Interviewer: The target is a HIT family protein from Actinomycetota: MADVPVPAGCYSCSISARLGALPVRDATWVEGGWYLAHNFEGGLPGWFVLVPQRHVLALDELTEAEGEAMGRLLVRVTAALRAVVGCTKTYTLLLAEKPGFAHLHVHVVPRMPDLPPDRVGPRIFGYADDEPVAERERDRISGLVRDHLASH

The starting binder is a nanobody: QVQLQESGGGLVQAGGSLRLSCTVSGRISDTDTMGWFRQAAGKGREFVAAMKWSGRIIYHTDSVKGRFTISKDSAKNTMYLQMNSLKPEDTAVYYCAHYPGSSLDGLGDGDVNWGQGTQVTVSS

This is the structural model for those sequences.
Amino acid sequence: MADVPVPAGCYSCSISARLGALPVRDATWVEGGWYLAHNFEGGLPGWFVLVPQRHVLALDELTEAEGEAMGRLLVRVTAALRAVVGCTKTYTLLLAEKPGFAHLHVHVVPRMPDLPPDRVGPRIFGYADDEPVAERERDRISGLVRDHLASH
Amino acid sequence: QVQLQESGGGLVQAGGSLRLSCTVSGRISDTDTMGWFRQAAGKGREFVAAMKWSGRIIYHTDSVKGRFTISKDSAKNTMYLQMNSLKPEDTAVYYCAHYPGSSLDGLGDGDVNWGQGTQVTVSS
């Protein structure tokens, strides 16, 4: 596949270009053309995004191999989240339509057992109003998730 | 619907300082997010810093931490990026952005609004 220039205004492409130099919170796992990173926004620990390295804007633009890798990774990442943060379920959301963030990314969100009613379901994005999870804590969780993925 | 205008760019020697301004016309909610992006020639757009309009700083990229400070003046409806200890690699067009709603990515009430950008050039 020929190299594709990094599109203007794409946050995820700027991350993909630097994966080998990033802290574990921003490059938790790399596999099958995907990377896993902790969400830098908001106050819910264990909220990750799964991102294709290639500049892809919609699910139907994935190659078959990328789609197969995504499915395998989602199963493993959600199991790691359950083990690491103790969520009872995970939400999986794909929106990816805001300028600067239109590069495809799948939110993988820990549904903790005791969420307030106003933070359940789509309202979970209200955690963006909270103080972001500290970098040290994101690194700690991301390290545990990486270790789980490496052992399983 | 807000409109954004950047100012304060220019040519500066390495080690110098600049303050970028982003003046907002229109209404902003305290839960809205404002941010700065930059784009060097031939590179992708880099997310630099972000804050909630309430004043909470939510992000600085590692390469500018300790050197750049995002802030606002609510009375003037203006967001700032104070850039100190500038380096040639900070050379870029800087854009301000407004994300209506509570998240940079996800459920919101409208499209992201961008300014037209201001050039910052740092000479060695």

How does it sit?

Designer: All structures and binding effects here are predicted; none come from measurements. Numbering is sequential along each chain, not by an antibody scheme. The binder's CDR3 loop lies against the target's Glu41, Lys98, Pro99, Phe101 and His105, while CDR2 meets the target's stretch from Asp129 to Pro132. The binder's framework Phe37 and Phe47 rest on an aromatic patch, the target's Tyr11, Phe40 and Phe101.

Interviewer: Is changing the binder's Gly108 to Asn and Val112 to Leu a predicted upgrade?

Designer: No, a downgrade. Both are in CDR3, where Gly108 grazes the target's Lys98 and Val112 rests against its Lys98 and Pro99. Larger side chains may crowd that loop, but the variant cannot be placed reliably. The starting design remains the current lead.

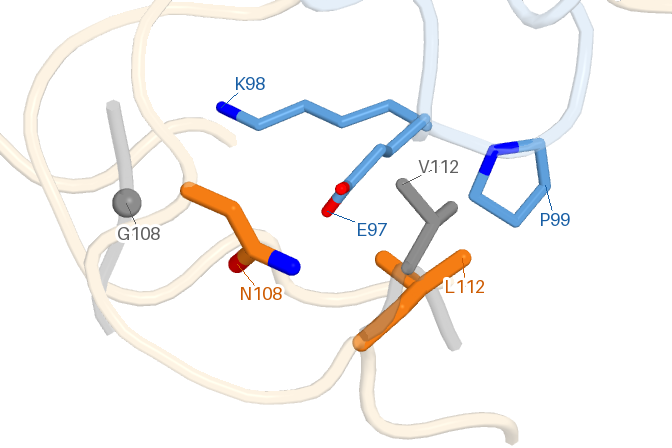
Val112 to Leu and Gly108 to Asn near the target's Glu97, Lys98 and Pro99, with old side chains gray, new ones orange and target residues blue. Throughout, dashed lines are the polar contacts of just the one model drawn; the discussion ignores those that don't recur across predictions.

Interviewer: With Arg56 to Ile and Val112 to Thr, is the binder predicted to become less sticky?

Designer: No, stickier. In CDR2, Ile56 keeps arginine's contacts with the target's Asp130 and Glu131 and adds Pro132, whose ring suits a nonpolar neighbor. Thr112 keeps the target's Pro99 but loses Lys98. Either change could be responsible, and both enter the current lead.

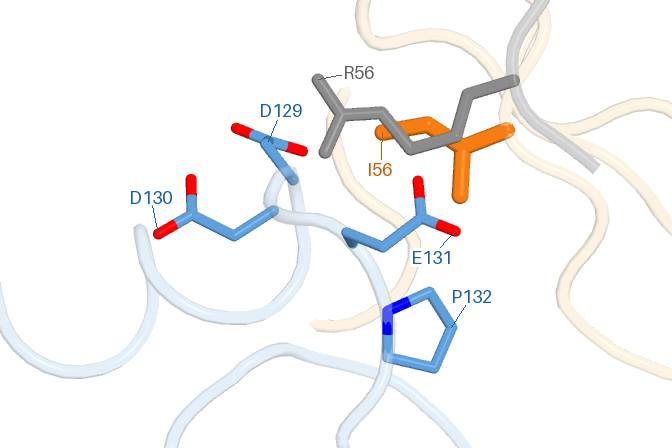
Arg56 to Ile beside the target's Asp130, Glu131 and Pro132.

Interviewer: Tyr99 to Met with Ser103 to His: stronger or weaker predicted binding?

Designer: Weaker. In CDR3, Tyr99 touches the target's Lys98 and hydrogen-bonds to its Pro99 backbone, while Ser103 hydrogen-bonds to its Glu41. Methionine lacks the hydroxyl and histidine is bulkier than serine, so both bonds may suffer, though the variant's position is uncertain.

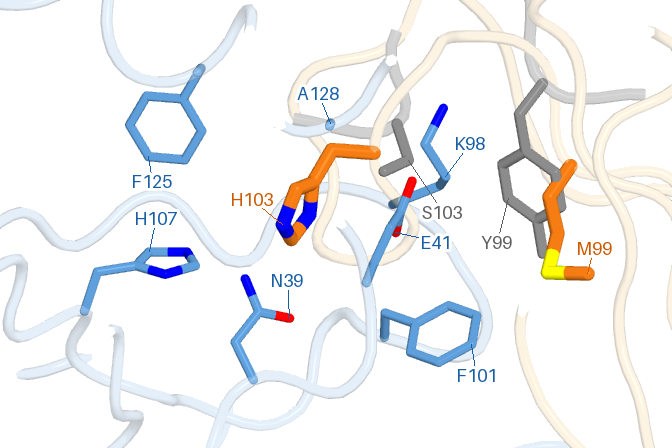
Ser103 to His and Tyr99 to Met near the target's Glu41, Lys98 and Phe101.

Interviewer: Do Thr31 to Asn, Ile58 to Val and Ser102 to Gly make a predicted upgrade?

Designer: No, a large downgrade. Thr31 in CDR1 touches the target's Asp129, Ile58 in CDR2 meets its Glu41 and Pro132, and Ser102 in CDR3 brushes its Phe125 and Asp129. No dependable arrangement emerges, so the contacts cannot identify the harmful change.

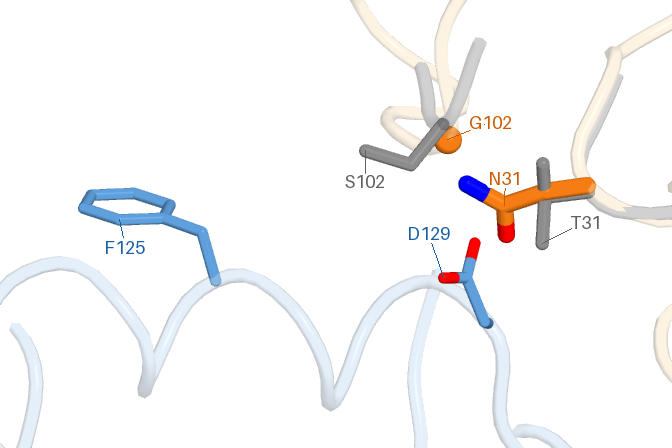
Ser102 to Gly and Thr31 to Asn, overlaid on the earlier pose, near the target's Phe125 and Asp129.

Interviewer: With Asp105 to Phe, Leu107 to Gln and Gly108 to Arg, all in CDR3, does predicted stickiness fall?

Designer: No, it rises greatly. In the current lead, Asp105 has no consistent partner. Phe105 nestles among the target's Phe40, Glu41, Phe101, His105 and His107, with a backbone hydrogen bond to His107. A ring plausibly suits this largely aromatic pocket better than a carboxylate.

Gln107 gives up leucine's firm contact with the target's Leu95, while Arg108 reaches its Glu97 and Pro99. The binder's Pro100 and Ser103 also gain backbone hydrogen bonds to the target's Lys98. No change is isolated, and all three carry forward.

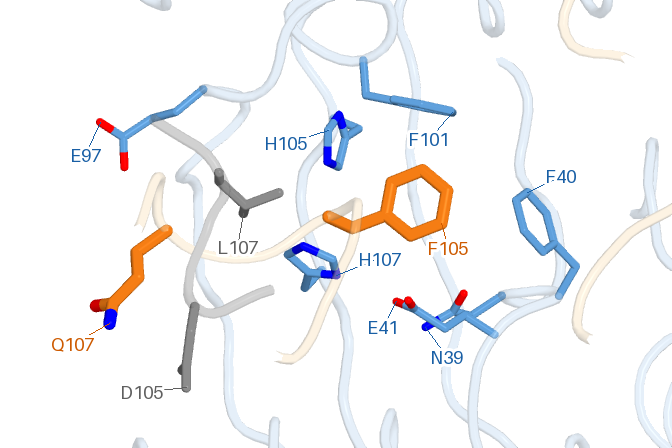
Asp105 to Phe and Leu107 to Gln near the target's Phe40, Glu97, Phe101 and His107, with the old binder overlaid on the new pose.

Interviewer: Ile57 to Val with Ser102 to Gly: is predicted binding stronger or weaker?

Designer: Stronger, and both join the current lead. Position 57 in CDR2 only skims the target's Pro132 either way, and position 102 stays peripheral. Elsewhere, the binder's Gly106 gains a backbone bond with the target's Glu97, and its Gln107 and Asp109 engage the target's Lys98 through a backbone bond and a salt bridge. Pro100's bond is among the losses.

Glycine's flexibility may let CDR3 resettle. The same change appeared in a much weaker variant earlier, so its company seems to matter.

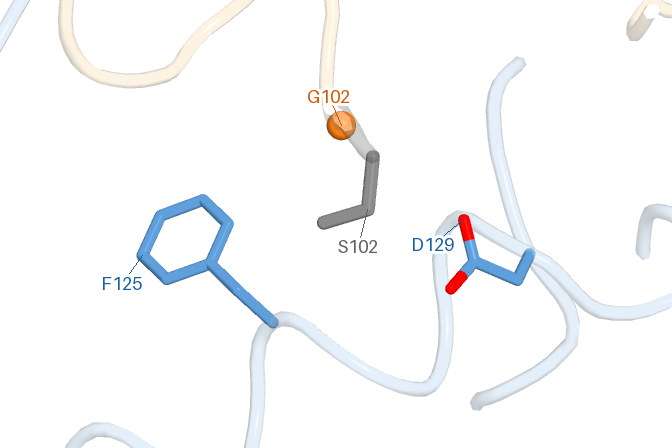
Ser102 to Gly near the target's Phe125 and Asp129.

Interviewer: Is Ile56 to Gln with Gly106 to Leu a predicted upgrade?

Designer: No, a steep downgrade, with no trustworthy placement. Glutamine puts a polar group where Ile56 meets the target's Pro132. Leucine adds bulk where CDR3's Gly106 bonds backbone to backbone with the target's Glu97. Either could spoil the fit.

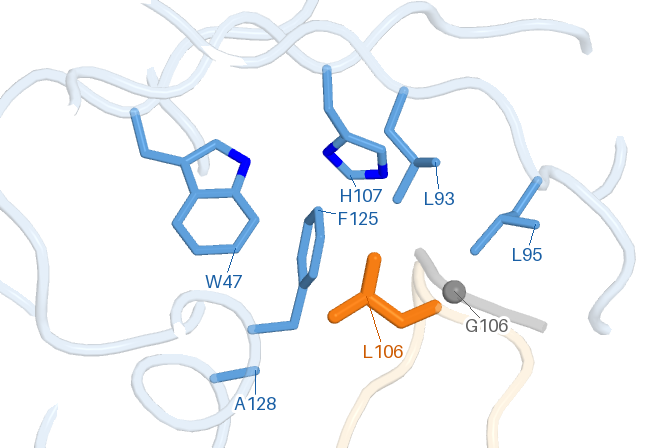
Gly106 to Leu near the target's Leu93, Leu95, His107 and Phe125.

Interviewer: Should Ile58 to Leu and Tyr59 to Phe make the binder less sticky?

Designer: Yes, far less in the prediction. In CDR2, Leu58 leaves the target's Pro132 for its Phe40 and Glu41. Phe59 keeps the target's Phe40 but loses Tyr11, as does the binder's Phe105. Side-chain branching or the missing hydroxyl may matter, although both changes look conservative.

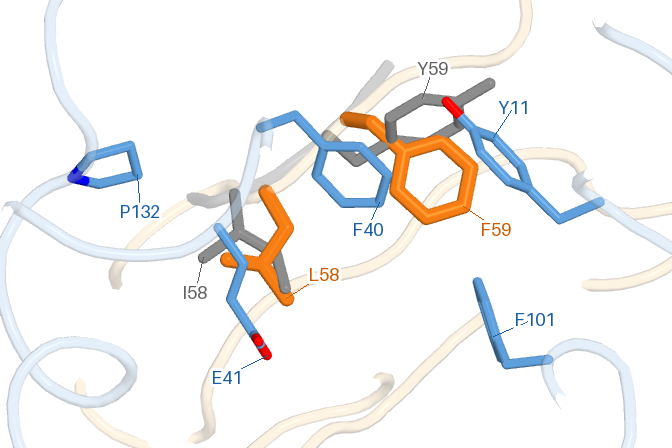
Ile58 to Leu and Tyr59 to Phe near the target's Tyr11, Phe40, Glu41 and Pro132.

Interviewer: Pick the word for predicted binding with Lys52 to Leu and Arg108 to Lys: stronger or weaker?

Designer: Weaker, by a lot. Leucine cannot make the salt bridge from CDR2's Lys52 to the target's Asp129. Lys108 keeps arginine's charge but loses its contact and backbone bond with the target's Glu97. The binder shifts, and its Thr31, Ile56 and Asp62 lose contacts too, suggesting that one or both original residues anchor it.

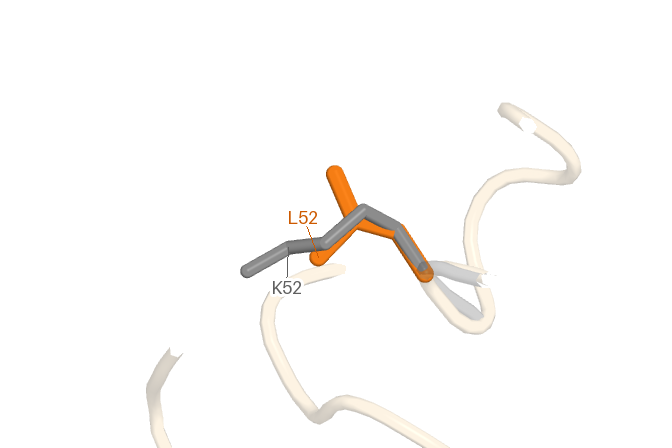
Lys52 to Leu, with the old binder overlaid on the new pose and no target residue close enough to draw.

Interviewer: Are Tyr99 to Gln, Gly102 to Thr and Thr112 to Ser a predicted upgrade?

Designer: No, a major downgrade, and the docking is unreliable. Tyr99 now lies against the target's Lys98, Pro99 and Phe101, a spread that glutamine may not cover. Threonine could stiffen the loop at 102, and Ser112 has less surface for the target's Pro99.

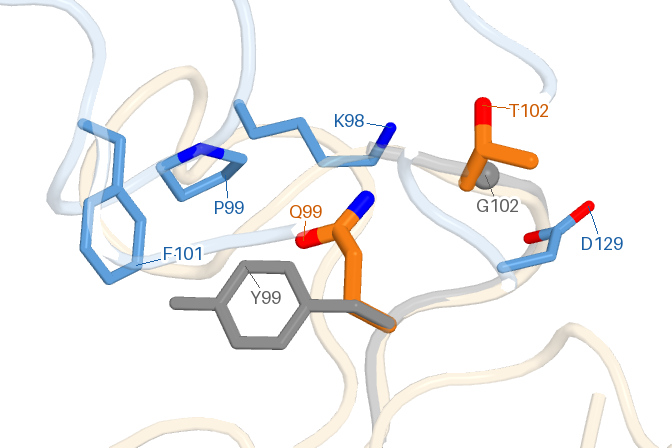
Tyr99 to Gln and Gly102 to Thr, overlaid on the earlier pose, near the target's Lys98, Pro99, Phe101 and Asp129.

Interviewer: With Ile58 to Thr and Gln107 to Leu, is the binder expected to be less sticky?

Designer: Yes, much less. Thr58 still touches the target's Pro132. Leu107 regains the target's Leu95 but loses the backbone bond to Lys98, and the binder's Phe105 and Gly106 lose bonds to the target's His105 and Glu97. That backbone network may be worth more than the nonpolar contact, though Thr58 could share the blame.

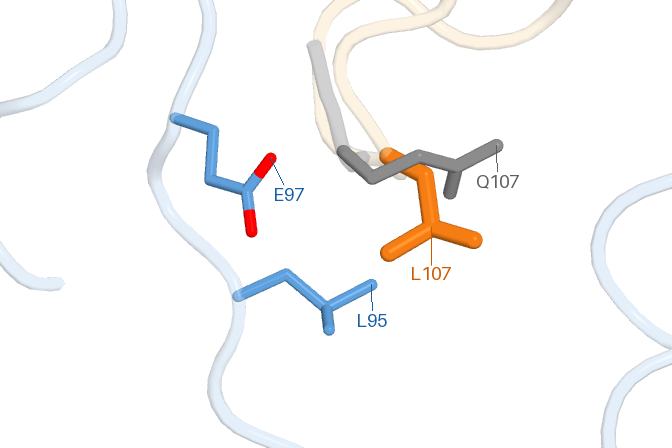
Gln107 to Leu near the target's Leu95 and Glu97.

Interviewer: Tyr59 to Val with Gly106 to Glu: stronger or weaker in the prediction?

Designer: Far weaker. The smaller Val59 keeps the target's Phe40 but loses Tyr11. Glu106 trades the backbone bond with the target's Glu97 for contact with its Leu95 and Phe125, poor company for a charge. The binder's Tyr99 also loses contact with the target's Pro99 and Phe101.

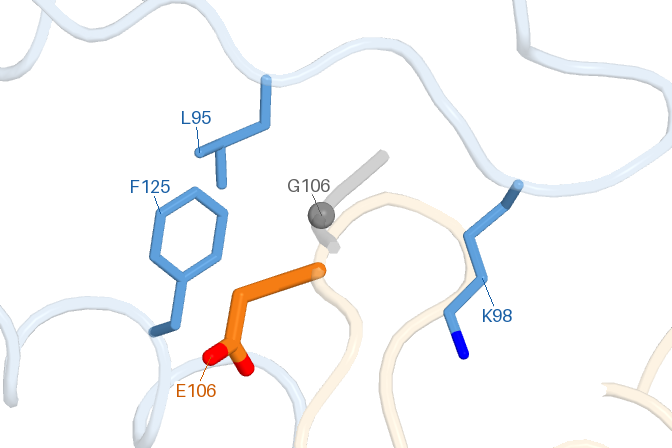
Gly106 to Glu near the target's Leu95, Lys98 and Phe125.

Interviewer: Is Tyr59 to Arg with Gly106 to Met a predicted upgrade?

Designer: No, another large downgrade. Arg59 hydrogen-bonds to the target's Tyr11 and forms a salt bridge with its Asp26, but approaches its positive Arg138. Met106 meets the target's Leu95 and Phe125, yet the Glu97 bond and the same Tyr99 contacts disappear. Both charged and nonpolar replacements show this, so any side chain at 106 may displace the loop, although position 59 changes each time too.

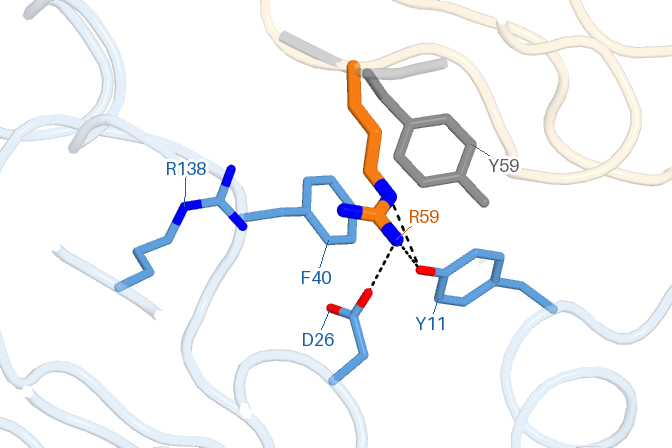
Tyr59 to Arg among the target's Tyr11, Asp26, Phe40 and Arg138.

Interviewer: Do Lys52 to His and Pro100 to Asp lower predicted stickiness?

Designer: Yes, sharply, leaving the binder's position unclear. Histidine, shorter and usually neutral, probably cannot keep the salt bridge to the target's Asp129. Pro100 hardly reaches the target's Lys98, but its rigidity may help shape CDR3.

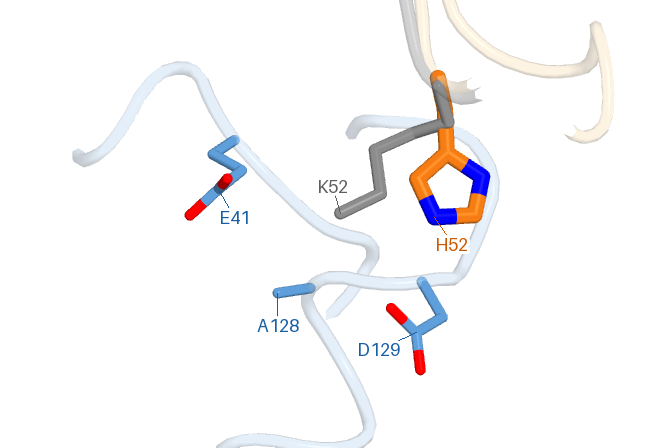
Lys52 to His, overlaid on the earlier pose, near the target's Glu41, Ala128 and Asp129.

Interviewer: Ile56 to Tyr, Leu104 to Lys and Phe105 to Met: stronger or weaker predicted binding?

Designer: Much weaker, with no credible complex to inspect. CDR3's Leu104 touches the target's Phe101 and makes a backbone bond to its Glu41. Lysine brings charge beside that Phe101 ring, Met105 removes the ring filling the aromatic pocket, and Tyr56 may be too bulky beside the target's Pro132.

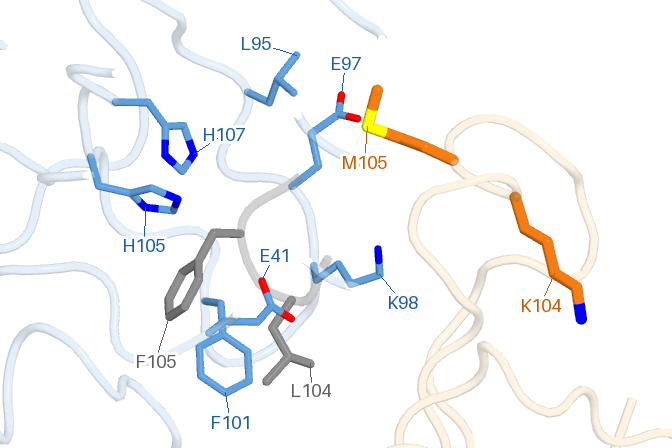
Phe105 to Met and Leu104 to Lys, overlaid on the earlier pose, near the target's Glu41, Phe101, His105 and His107.

Interviewer: Are Ile56 to Phe, Leu104 to Tyr and Thr112 to Lys a predicted upgrade?

Designer: No, a severe downgrade. The original residues fit against the target's Pro132, Phe101 and Pro99, respectively. Every replacement is larger, so crowding is plausible, but the modelled placement is too uncertain to say.

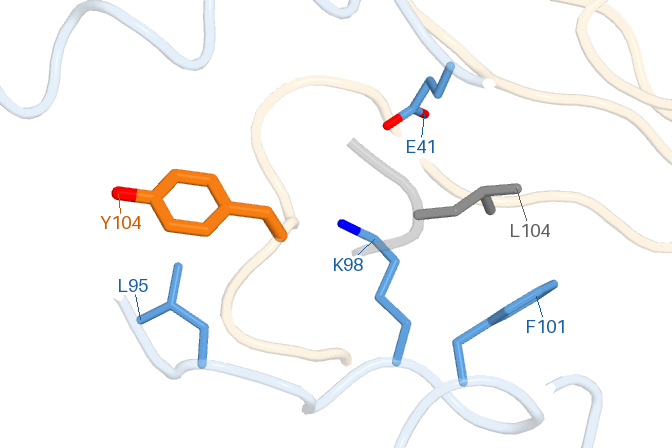
Leu104 to Tyr, overlaid on the earlier pose, near the target's Glu41, Leu95, Lys98 and Phe101.

Interviewer: Which design is best overall?

Designer: The current lead, with Ile56, Val57, Gly102, Phe105, Gln107, Arg108 and Thr112. It has a confidently modelled interface and is predicted to bind far better than the start.

Its sequence is: QVQLQESGGGLVQAGGSLRLSCTVSGRISDTDTMGWFRQAAGKGREFVAAMKWSGIVIYHTDSVKGRFTISKDSAKNTMYLQMNSLKPEDTAVYYCAHYPGGSLFGQRDGDTNWGQGTQVTVSS

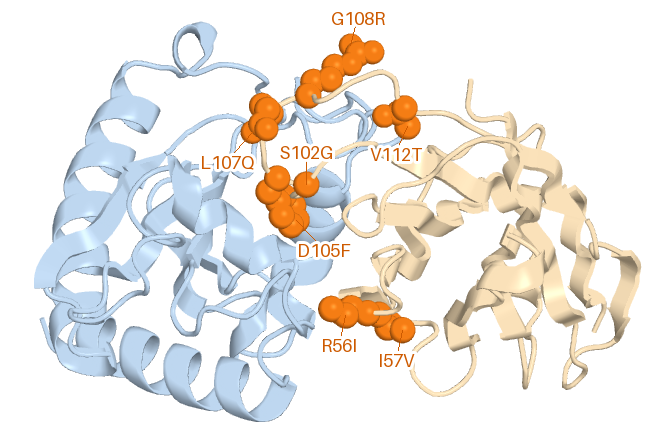
The final complex, with the target pale blue, the binder pale orange and side chains that differ from the start as orange spheres.

Interviewer: What does this target want from a binder?

Designer: Changes always come in groups here, so single-position preferences are inferences. The predictions favor covering the target's aromatic patch with Phe105, supported by Phe37, Phe47, Tyr59 and Leu104. They favor a CDR3 that follows the target's loop from Glu97 to Pro99, with glycines at 102 and 106, backbone bonds from Gln107 and Arg108, a negative Asp109, Tyr99's ring and hydroxyl, and a compact Thr112. Small, polar Ser103 suits the target's Glu41. In CDR2, they favor a positive Lys52 for the target's Asp129 and isoleucines at 56 and 58 against its Pro132.

They argue against a side chain at 106, rings at 56, charge or extra bulk at 104, and giving up Lys52's salt bridge or CDR3's backbone bonds for new side-chain contacts.